Side-chain swaps in a minibinder against FabZ

The target is FabZ from Bacillota, the 3-hydroxyacyl-[acyl-carrier-protein] dehydratase of fatty acid synthesis.

Target sequence: MSVLSTTEIMAIIPHRYPMLMLDTVEELIPGEKAVALKNISVNEEIFQGHFPGNPTFPGALTVEALAQTGAVALLSLPEFKGKTAYFGGIKKARYRQMVRPGDQLRLEVTLDRLRGPIGTGKGTAWIGDKKATTAELTFIIGD

Starting binder, 65 residues: GYDYEVELSEEVTRALERRERRLIRIKARGSSPAVKREFRRAVRNKQAYHRRAYDEAAAEAIAQQ

Structure prediction before any mutation:
Amino acid sequence: MSVLSTTEIMAIIPHRYPMLMLDTVEELIPGEKAVALKNISVNEEIFQGHFPGNPTFPGALTVEALAQTGAVALLSLPEFKGKTAYFGGIKKARYRQMVRPGDQLRLEVTLDRLRGPIGTGKGTAWIGDKKATTAELTFIIGD
Amino acid sequence: GYDYEVELSEEVTRALERRERRLIRIKARGSSPAVKREFRRAVRNKQAYHRRAYDEAAAEAIAQQ
């Protein structure tokens, strides 16, 4: 059983169809760590154009999914109830493996200690035992 | 499959850190509506700078594959 269902995730972050990337959360340590799942289905709208005859999930959307996973970890803290987690940036990202229909992304994000409104963390997206994407993420917490 | 890395330069990293320090300074002035608007504007400015810089670095990294 997952720790958070899709509708429970919707209660923590503001993202909705078609931007909400997370299907479920499997592990949650508020302010420290989250592990989420995203299933890659052939009928996702992005595959209409990316790429005809060769469906490939864009690396930028994998990083977006990691960012949403980190936002769940941040905004699950009681002191951030009602706050917004803005995406602050990507310092470094590595794309090791293409992501395709039929893959399940396991999205792991660990957070560093905050510096005022600035949060940072490291994300890894797995397909089975292989890293598909890693990223160093920055978040900004505000109203 | 492919394997590539995108990393921001030291110059861009320092520019982003300056913008983070600005956000910290704005937040320290309180939570009036004017301060909140200034904070949100500074966030948008940082996001726009980052987007352009990251897109350029990513395009360069992909072109070198």

The site comprises target strand residues from Tyr86 to Tyr95 and around Ile118 and Ile140, with adjoining loops. A short binder strand pairs with the backbone at target Lys91 to Tyr95, and two binder helices cover the neighbouring surface. All structures and effects reported here come from computation, and none is measured. Each mutant is compared with the baseline, the best design up to that point. Swapped residues belong to the binder.

1. Thr13→Leu alters a position in the first helix that has no regular contact with the target. Relative to the baseline, predicted affinity is sharply lowered. The mutant cannot be placed reliably on the target, and no lost contact explains why.

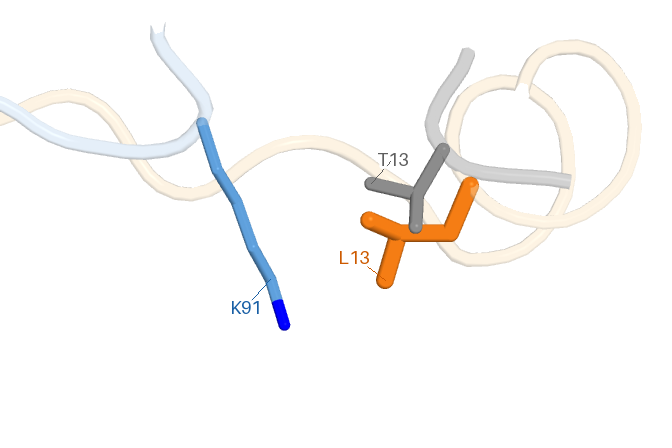
Thr13→Leu overlaid on the earlier design's pose near target Lys91, with the old side chain gray, the new one orange and target residues blue. Only one of the repeated predictions is pictured each time, with dashes for its possible hydrogen bonds; the text follows the consensus of the predictions, so the two can differ.

2. His50→Ala shortens a residue of the second helix that rests on target Gly89 and Ile90 and hydrogen-bonds to the Ile90 backbone. The swap leaves modelled binding about where it was. Alanine only grazes target Gly88 and Gly89, which suggests that the histidine's contacts bring little net benefit. The baseline keeps His50.

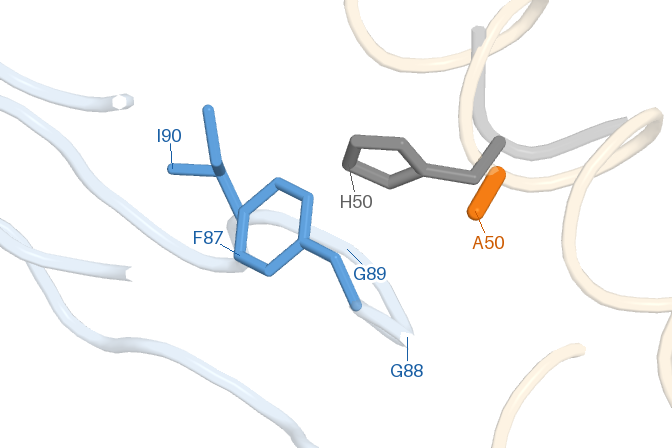
His50→Ala beside target Phe87, Gly88, Gly89 and Ile90.

3. Tyr2→Phe removes the hydroxyl from a loop residue lying against target Tyr95, Gln97 and Met98. On this prediction, binding would be much weaker. No dependable arrangement of the complex emerges. The hydroxyl may suit this partly polar patch, although no specific hydrogen bond accounts for the loss.

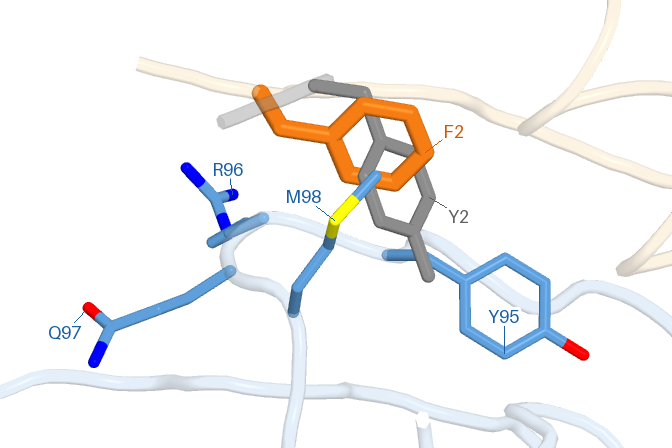
Tyr2→Phe beside target Tyr95, Arg96, Gln97 and Met98.

4. Tyr4→Phe makes the same change in the binder strand, where Tyr4 leans on target Tyr95 and shares a backbone hydrogen bond with it. The swap is expected to impair binding severely. The binding mode becomes uncertain. Phenylalanine retains both ring and backbone, so the known contacts do not explain the result.

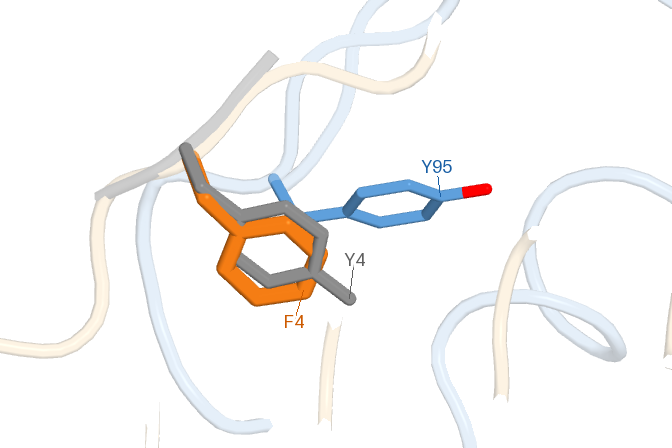
Tyr4→Phe beside target Tyr95.

5. Leu8→Glu puts a charge just past the strand, where leucine touches target Lys91 and bonds to it backbone to backbone. Computed affinity falls far below the baseline. The mutant has no well-defined position. Although glutamate could pair with lysine, nonpolar contact with the lysine's hydrocarbon stem may matter more.

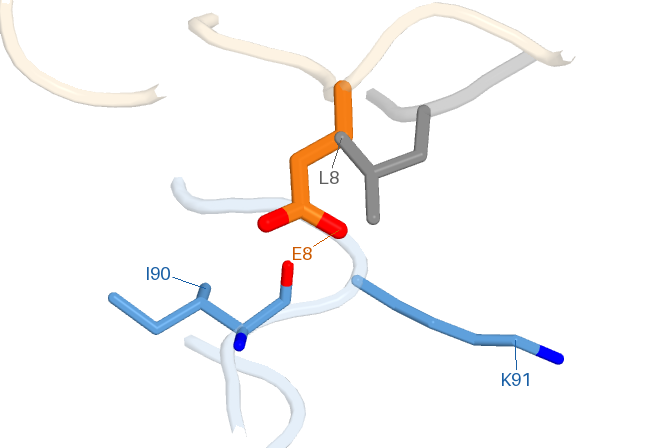
Leu8→Glu beside target Ile90 and Lys91.

6. Leu8→Gln replaces the same neighbour of target Lys91 with a neutral amide. This pushes predicted binding steeply downward, and the placement is again unreliable. Since charged and neutral replacements fare alike, the probable cause is the loss of leucine's hydrophobic side chain.

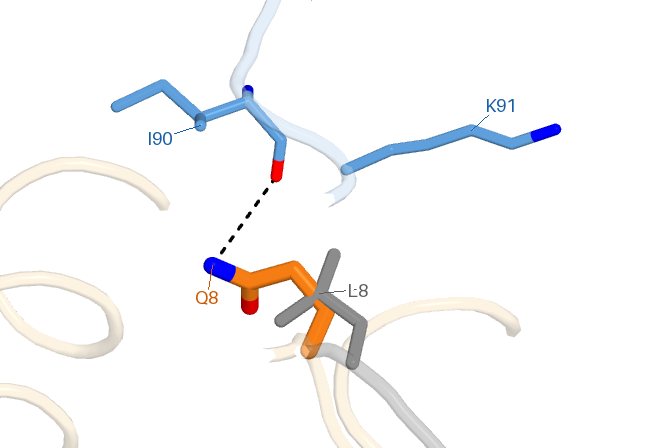
Leu8→Gln beside target Ile90 and Lys91.

7. Tyr4→Asp exchanges the ring lying on target Tyr95 for a short acid. On this prediction, binding would be far weaker. No credible complex results. Aspartate gives up the aromatic contact and favors strands poorly, but the phenylalanine result suggests that the whole tyrosine matters, hydroxyl included.

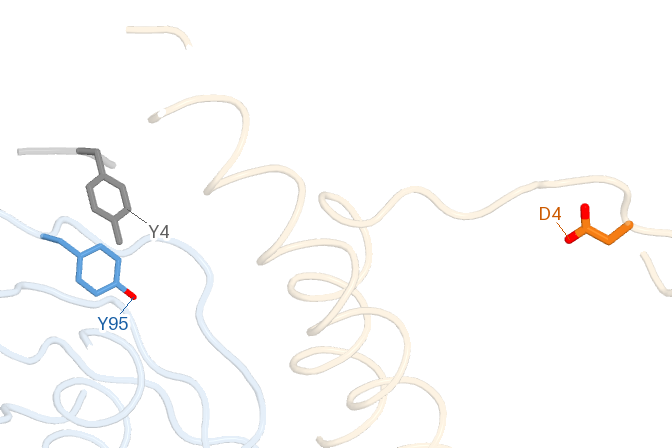
Tyr4→Asp overlaid on the earlier design's pose beside target Tyr95.

8. Lys27→Leu makes a position in the first helix hydrophobic; the lysine has no persistent target contact in this baseline. The swap is predicted to impair binding greatly. The mutant lacks a trustworthy placement, and the contacts offer no explanation.

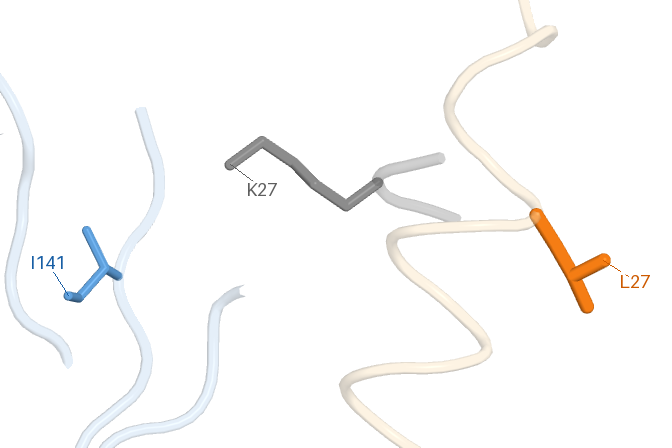
Lys27→Leu overlaid on the earlier design's pose near target Ile141.

9. Val6→Lys alters a strand residue whose backbone hydrogen-bonds to that of target Ala93. Relative to the baseline, modelled affinity is greatly lowered. The hydrogen bond survives, which points to the side chain. Valine's compact, branched shape favors strands and may support this one better than a long, charged chain.

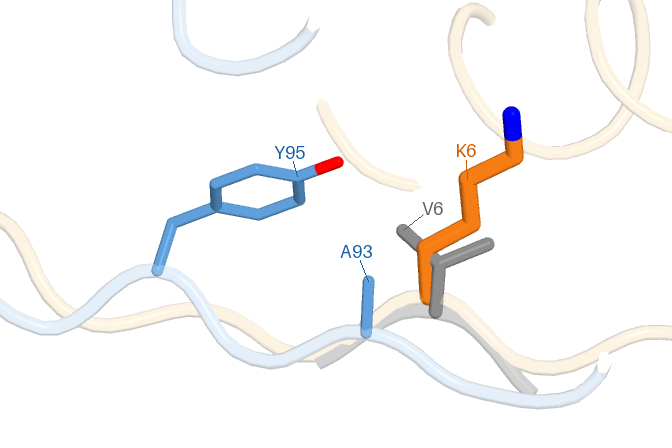
Val6→Lys beside target Ala93 and Tyr95.

10. Val6→Gln places an uncharged polar residue at the same backbone pairing with target Ala93. The swap drives computed binding far downward, and the geometry of the complex is now doubtful. Charge alone therefore seems not to explain the lysine result, since both mutants lose a small, nonpolar, branched side chain.

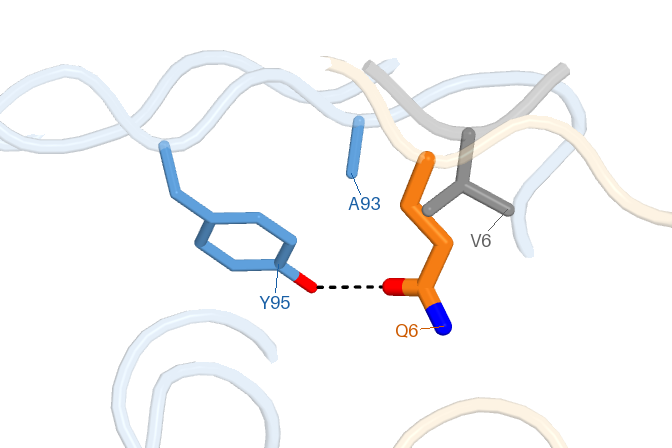
Val6→Gln beside target Ala93 and Tyr95.

11. Leu23→Tyr enlarges a residue of the first helix that sits against target Ile118 and Ile140. On this prediction, binding would be much weaker. The binder finds no convincing position. A rigid ring with a polar tip plausibly fits the isoleucine patch less well than leucine.

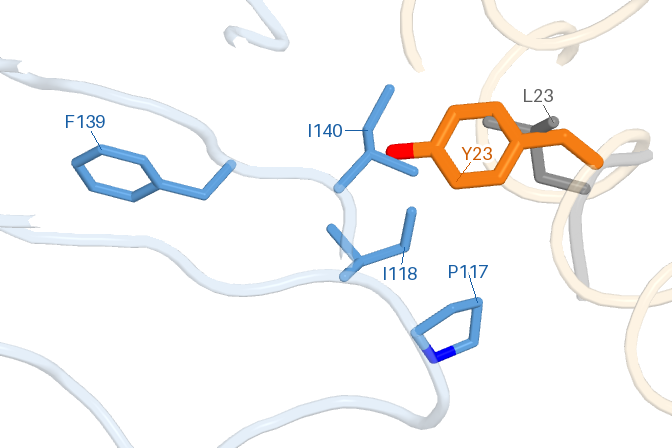
Leu23→Tyr overlaid on the earlier design's pose beside target Pro117, Ile118, Phe139 and Ile140.

12. Glu5→Phe replaces a strand acid that lies against target Lys92 and Arg94 and forms a salt bridge with Lys92. The swap is expected to impair binding heavily. The modelled placement is unreliable. Phenylalanine cannot offset the positive charge of these neighbours, which is the likely reason.

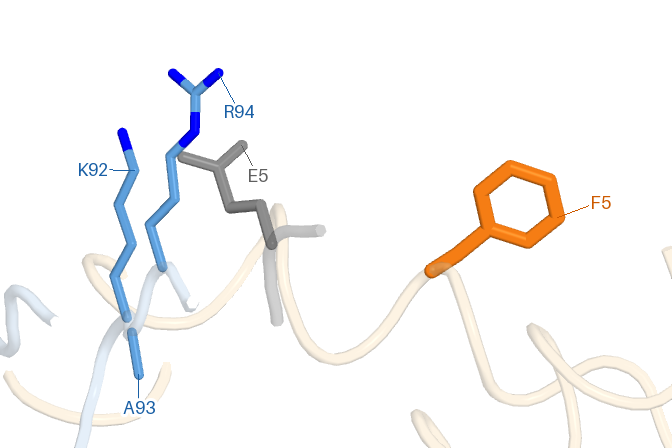
Glu5→Phe overlaid on the earlier design's pose beside target Lys92, Ala93 and Arg94.

13. Phe39→Met removes a ring in the second helix that covers target Pro117, Ile140 and Gly142. Predicted affinity drops far below the baseline. Methionine keeps no lasting contact with the target. Hydrophobicity alone appears insufficient here, and the surface probably needs a broad, flat side chain.

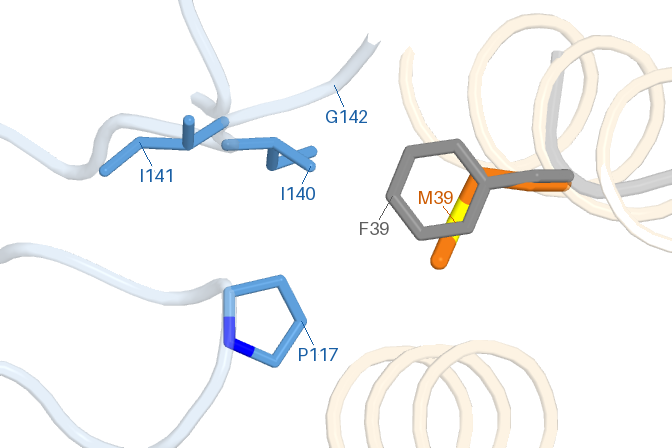
Phe39→Met beside target Pro117, Ile140, Ile141 and Gly142.

14. Lys46→Tyr alters a residue of the second helix that only skims target Gly88, Thr138 and Ile140. The swap pushes predicted binding upward. Tyrosine settles against Gly88 and Ile140, while binder Glu5 loses its contact with target Arg94. Glycine has no side chain, so it probably leaves room for a ring to lie close to the target strand. Tyr46 enters the baseline.

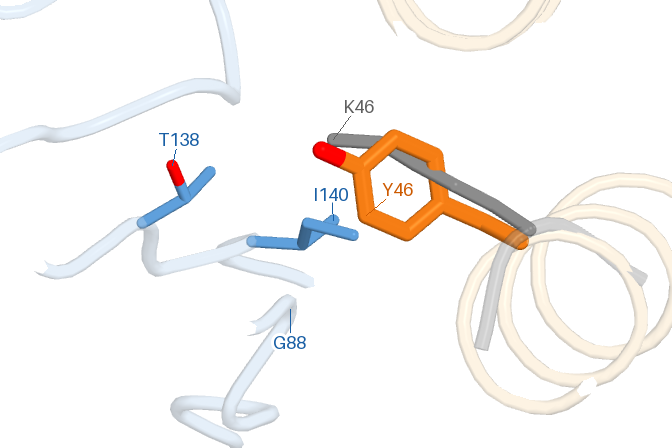
Lys46→Tyr beside target Gly88, Thr138 and Ile140.

15. Lys27→Ala trims a lysine that, in the new baseline, touches target Pro117 and forms a salt bridge with target Asp143. On this prediction, binding would be essentially no different. Alanine keeps the proline contact but loses the salt bridge, which thus seems to contribute little. Lys27 stays.

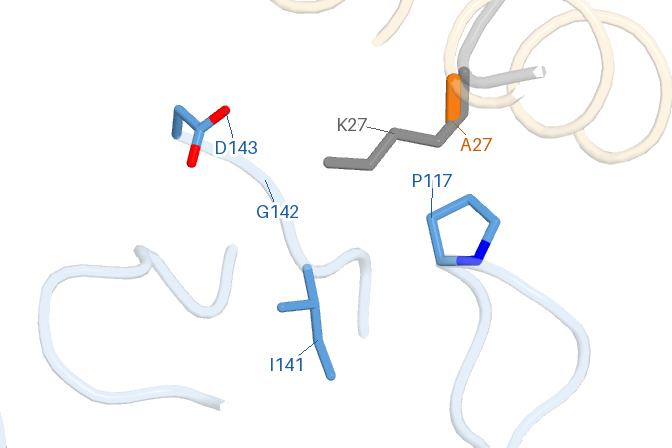
Lys27→Ala beside target Pro117, Ile141, Gly142 and Asp143.

16. His50→Ala is now made alongside Tyr46, again removing contacts with target Gly89 and Ile90 and the hydrogen bond to the Ile90 backbone. The swap is expected to improve binding. Alanine merely brushes target Gly88. Elsewhere, binder Glu5 regains target Arg94, binder Tyr54 reaches target Ala93, and binder Lys27 approaches the like-charged target Lys83. Because this swap was neutral with Lys46, the smaller residue may relieve crowding near Tyr46, one helical turn away. Ala50 joins the baseline.

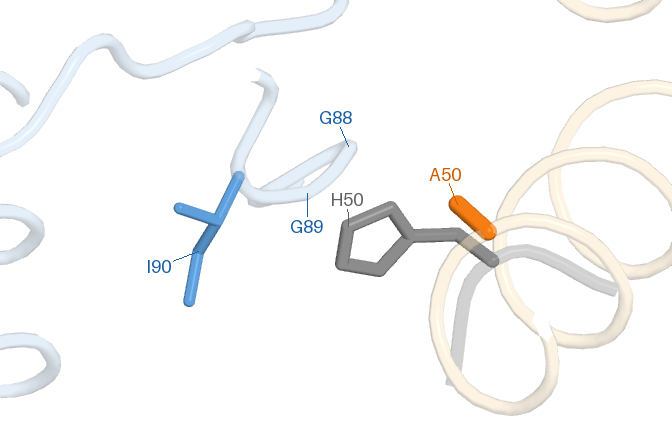
His50→Ala beside target Gly88, Gly89 and Ile90.

17. Tyr54→Asp replaces a residue of the second helix that rests on target Ile90 and Ala93 and hydrogen-bonds to target Tyr95. Relative to the baseline, computed affinity is sharply lowered. Aspartate still touches Ile90 and bonds to its backbone, but no longer reaches Ala93 or Tyr95. Contacts of binder Glu5 with target Arg94 and binder Phe39 with target Ile141 also disappear. A short acid appears to be a poor substitute for a ring on this largely nonpolar patch.

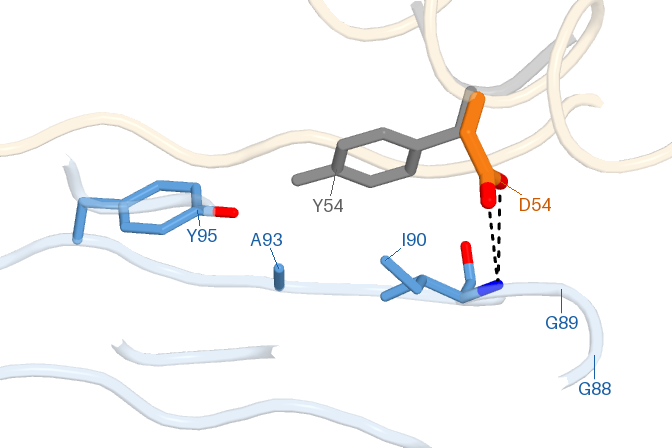
Tyr54→Asp beside target Gly88, Gly89, Ile90, Ala93 and Tyr95.

18. Lys27→Ser removes a lysine that touches target Pro117, pairs with target Asp143 and lies near target Lys83. The swap barely moves predicted binding either way. Serine retains the proline contact, while binder Phe39 loses touch with target Gly142. Losing a repulsion may offset losing the salt bridge, though the alanine result suggests that neither counts for much. The baseline keeps Lys27.

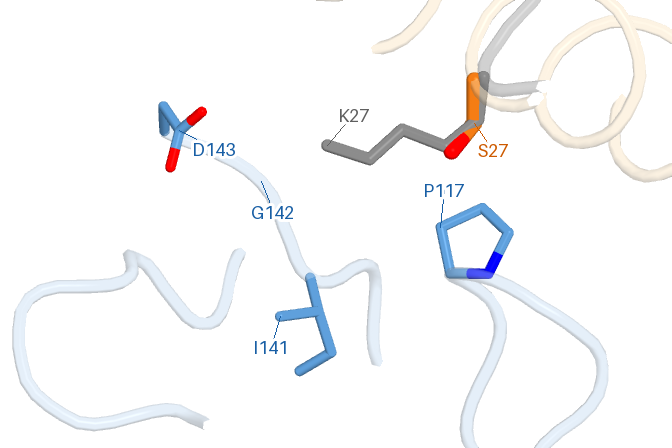
Lys27→Ser beside target Pro117, Ile141, Gly142 and Asp143.

19. Asp3→Asn neutralizes a loop residue that forms a salt bridge with target Arg94 and lies against target Arg96. On this prediction, binding would be about the same. Asparagine gives up those contacts and makes a backbone hydrogen bond with target Tyr95, which may compensate. Asp3 is retained.

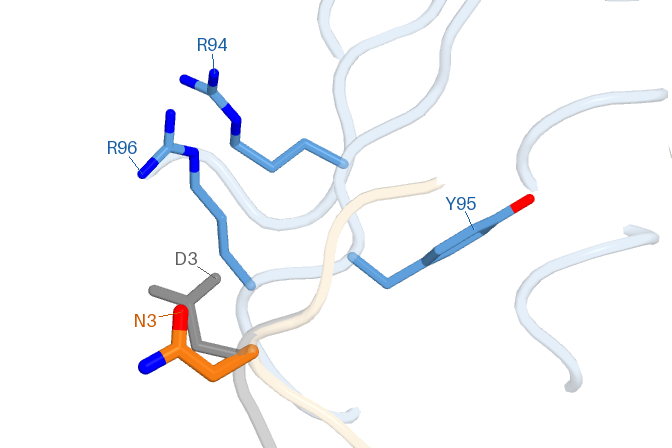
Asp3→Asn beside target Arg94, Tyr95 and Arg96.

The best design overall carries Lys46→Tyr and His50→Ala. Its predicted binding is far better than that of the starting binder, and its interface is modelled with confidence.

Final sequence: GYDYEVELSEEVTRALERRERRLIRIKARGSSPAVKREFRRAVRNYQAYARRAYDEAAAEAIAQQ

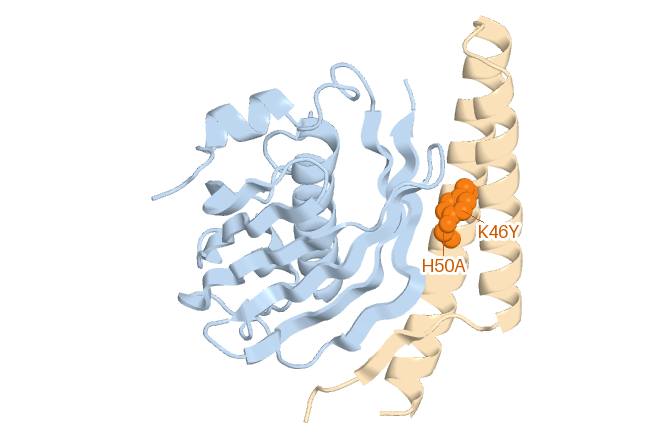
The final complex, with the target pale blue, the binder pale orange and the side chains that differ from the start as orange spheres.

The predictions favor a binder that pairs a strand with the target backbone at Ala93 and Tyr95. Along that segment they favor tyrosines at binder positions 2 and 4, a compact nonpolar residue at 6, leucine at 8, and an acid at 5 facing target Lys92 and Arg94. On the helices, they favor binder Leu23 against target Ile118 and Ile140, with aromatic rings alongside: Phe39 over target Pro117 and Ile140, Tyr46 over target Gly88 and Ile140, and Tyr54 over target Ile90 and Ala93. A small residue at binder position 50 helps once Tyr46 is present. The salt bridges from binder positions 3 and 27 appear dispensable.

The predictions disfavor polar replacements at binder positions 6 and 8, rings at 5 and 23, loss of the ring at 39 or 54, and removal of the hydroxyl at 2 or 4. Leucine at 13 or 27 also fares badly in the starting binder, so added hydrophobicity alone is no dependable route to stronger predicted binding.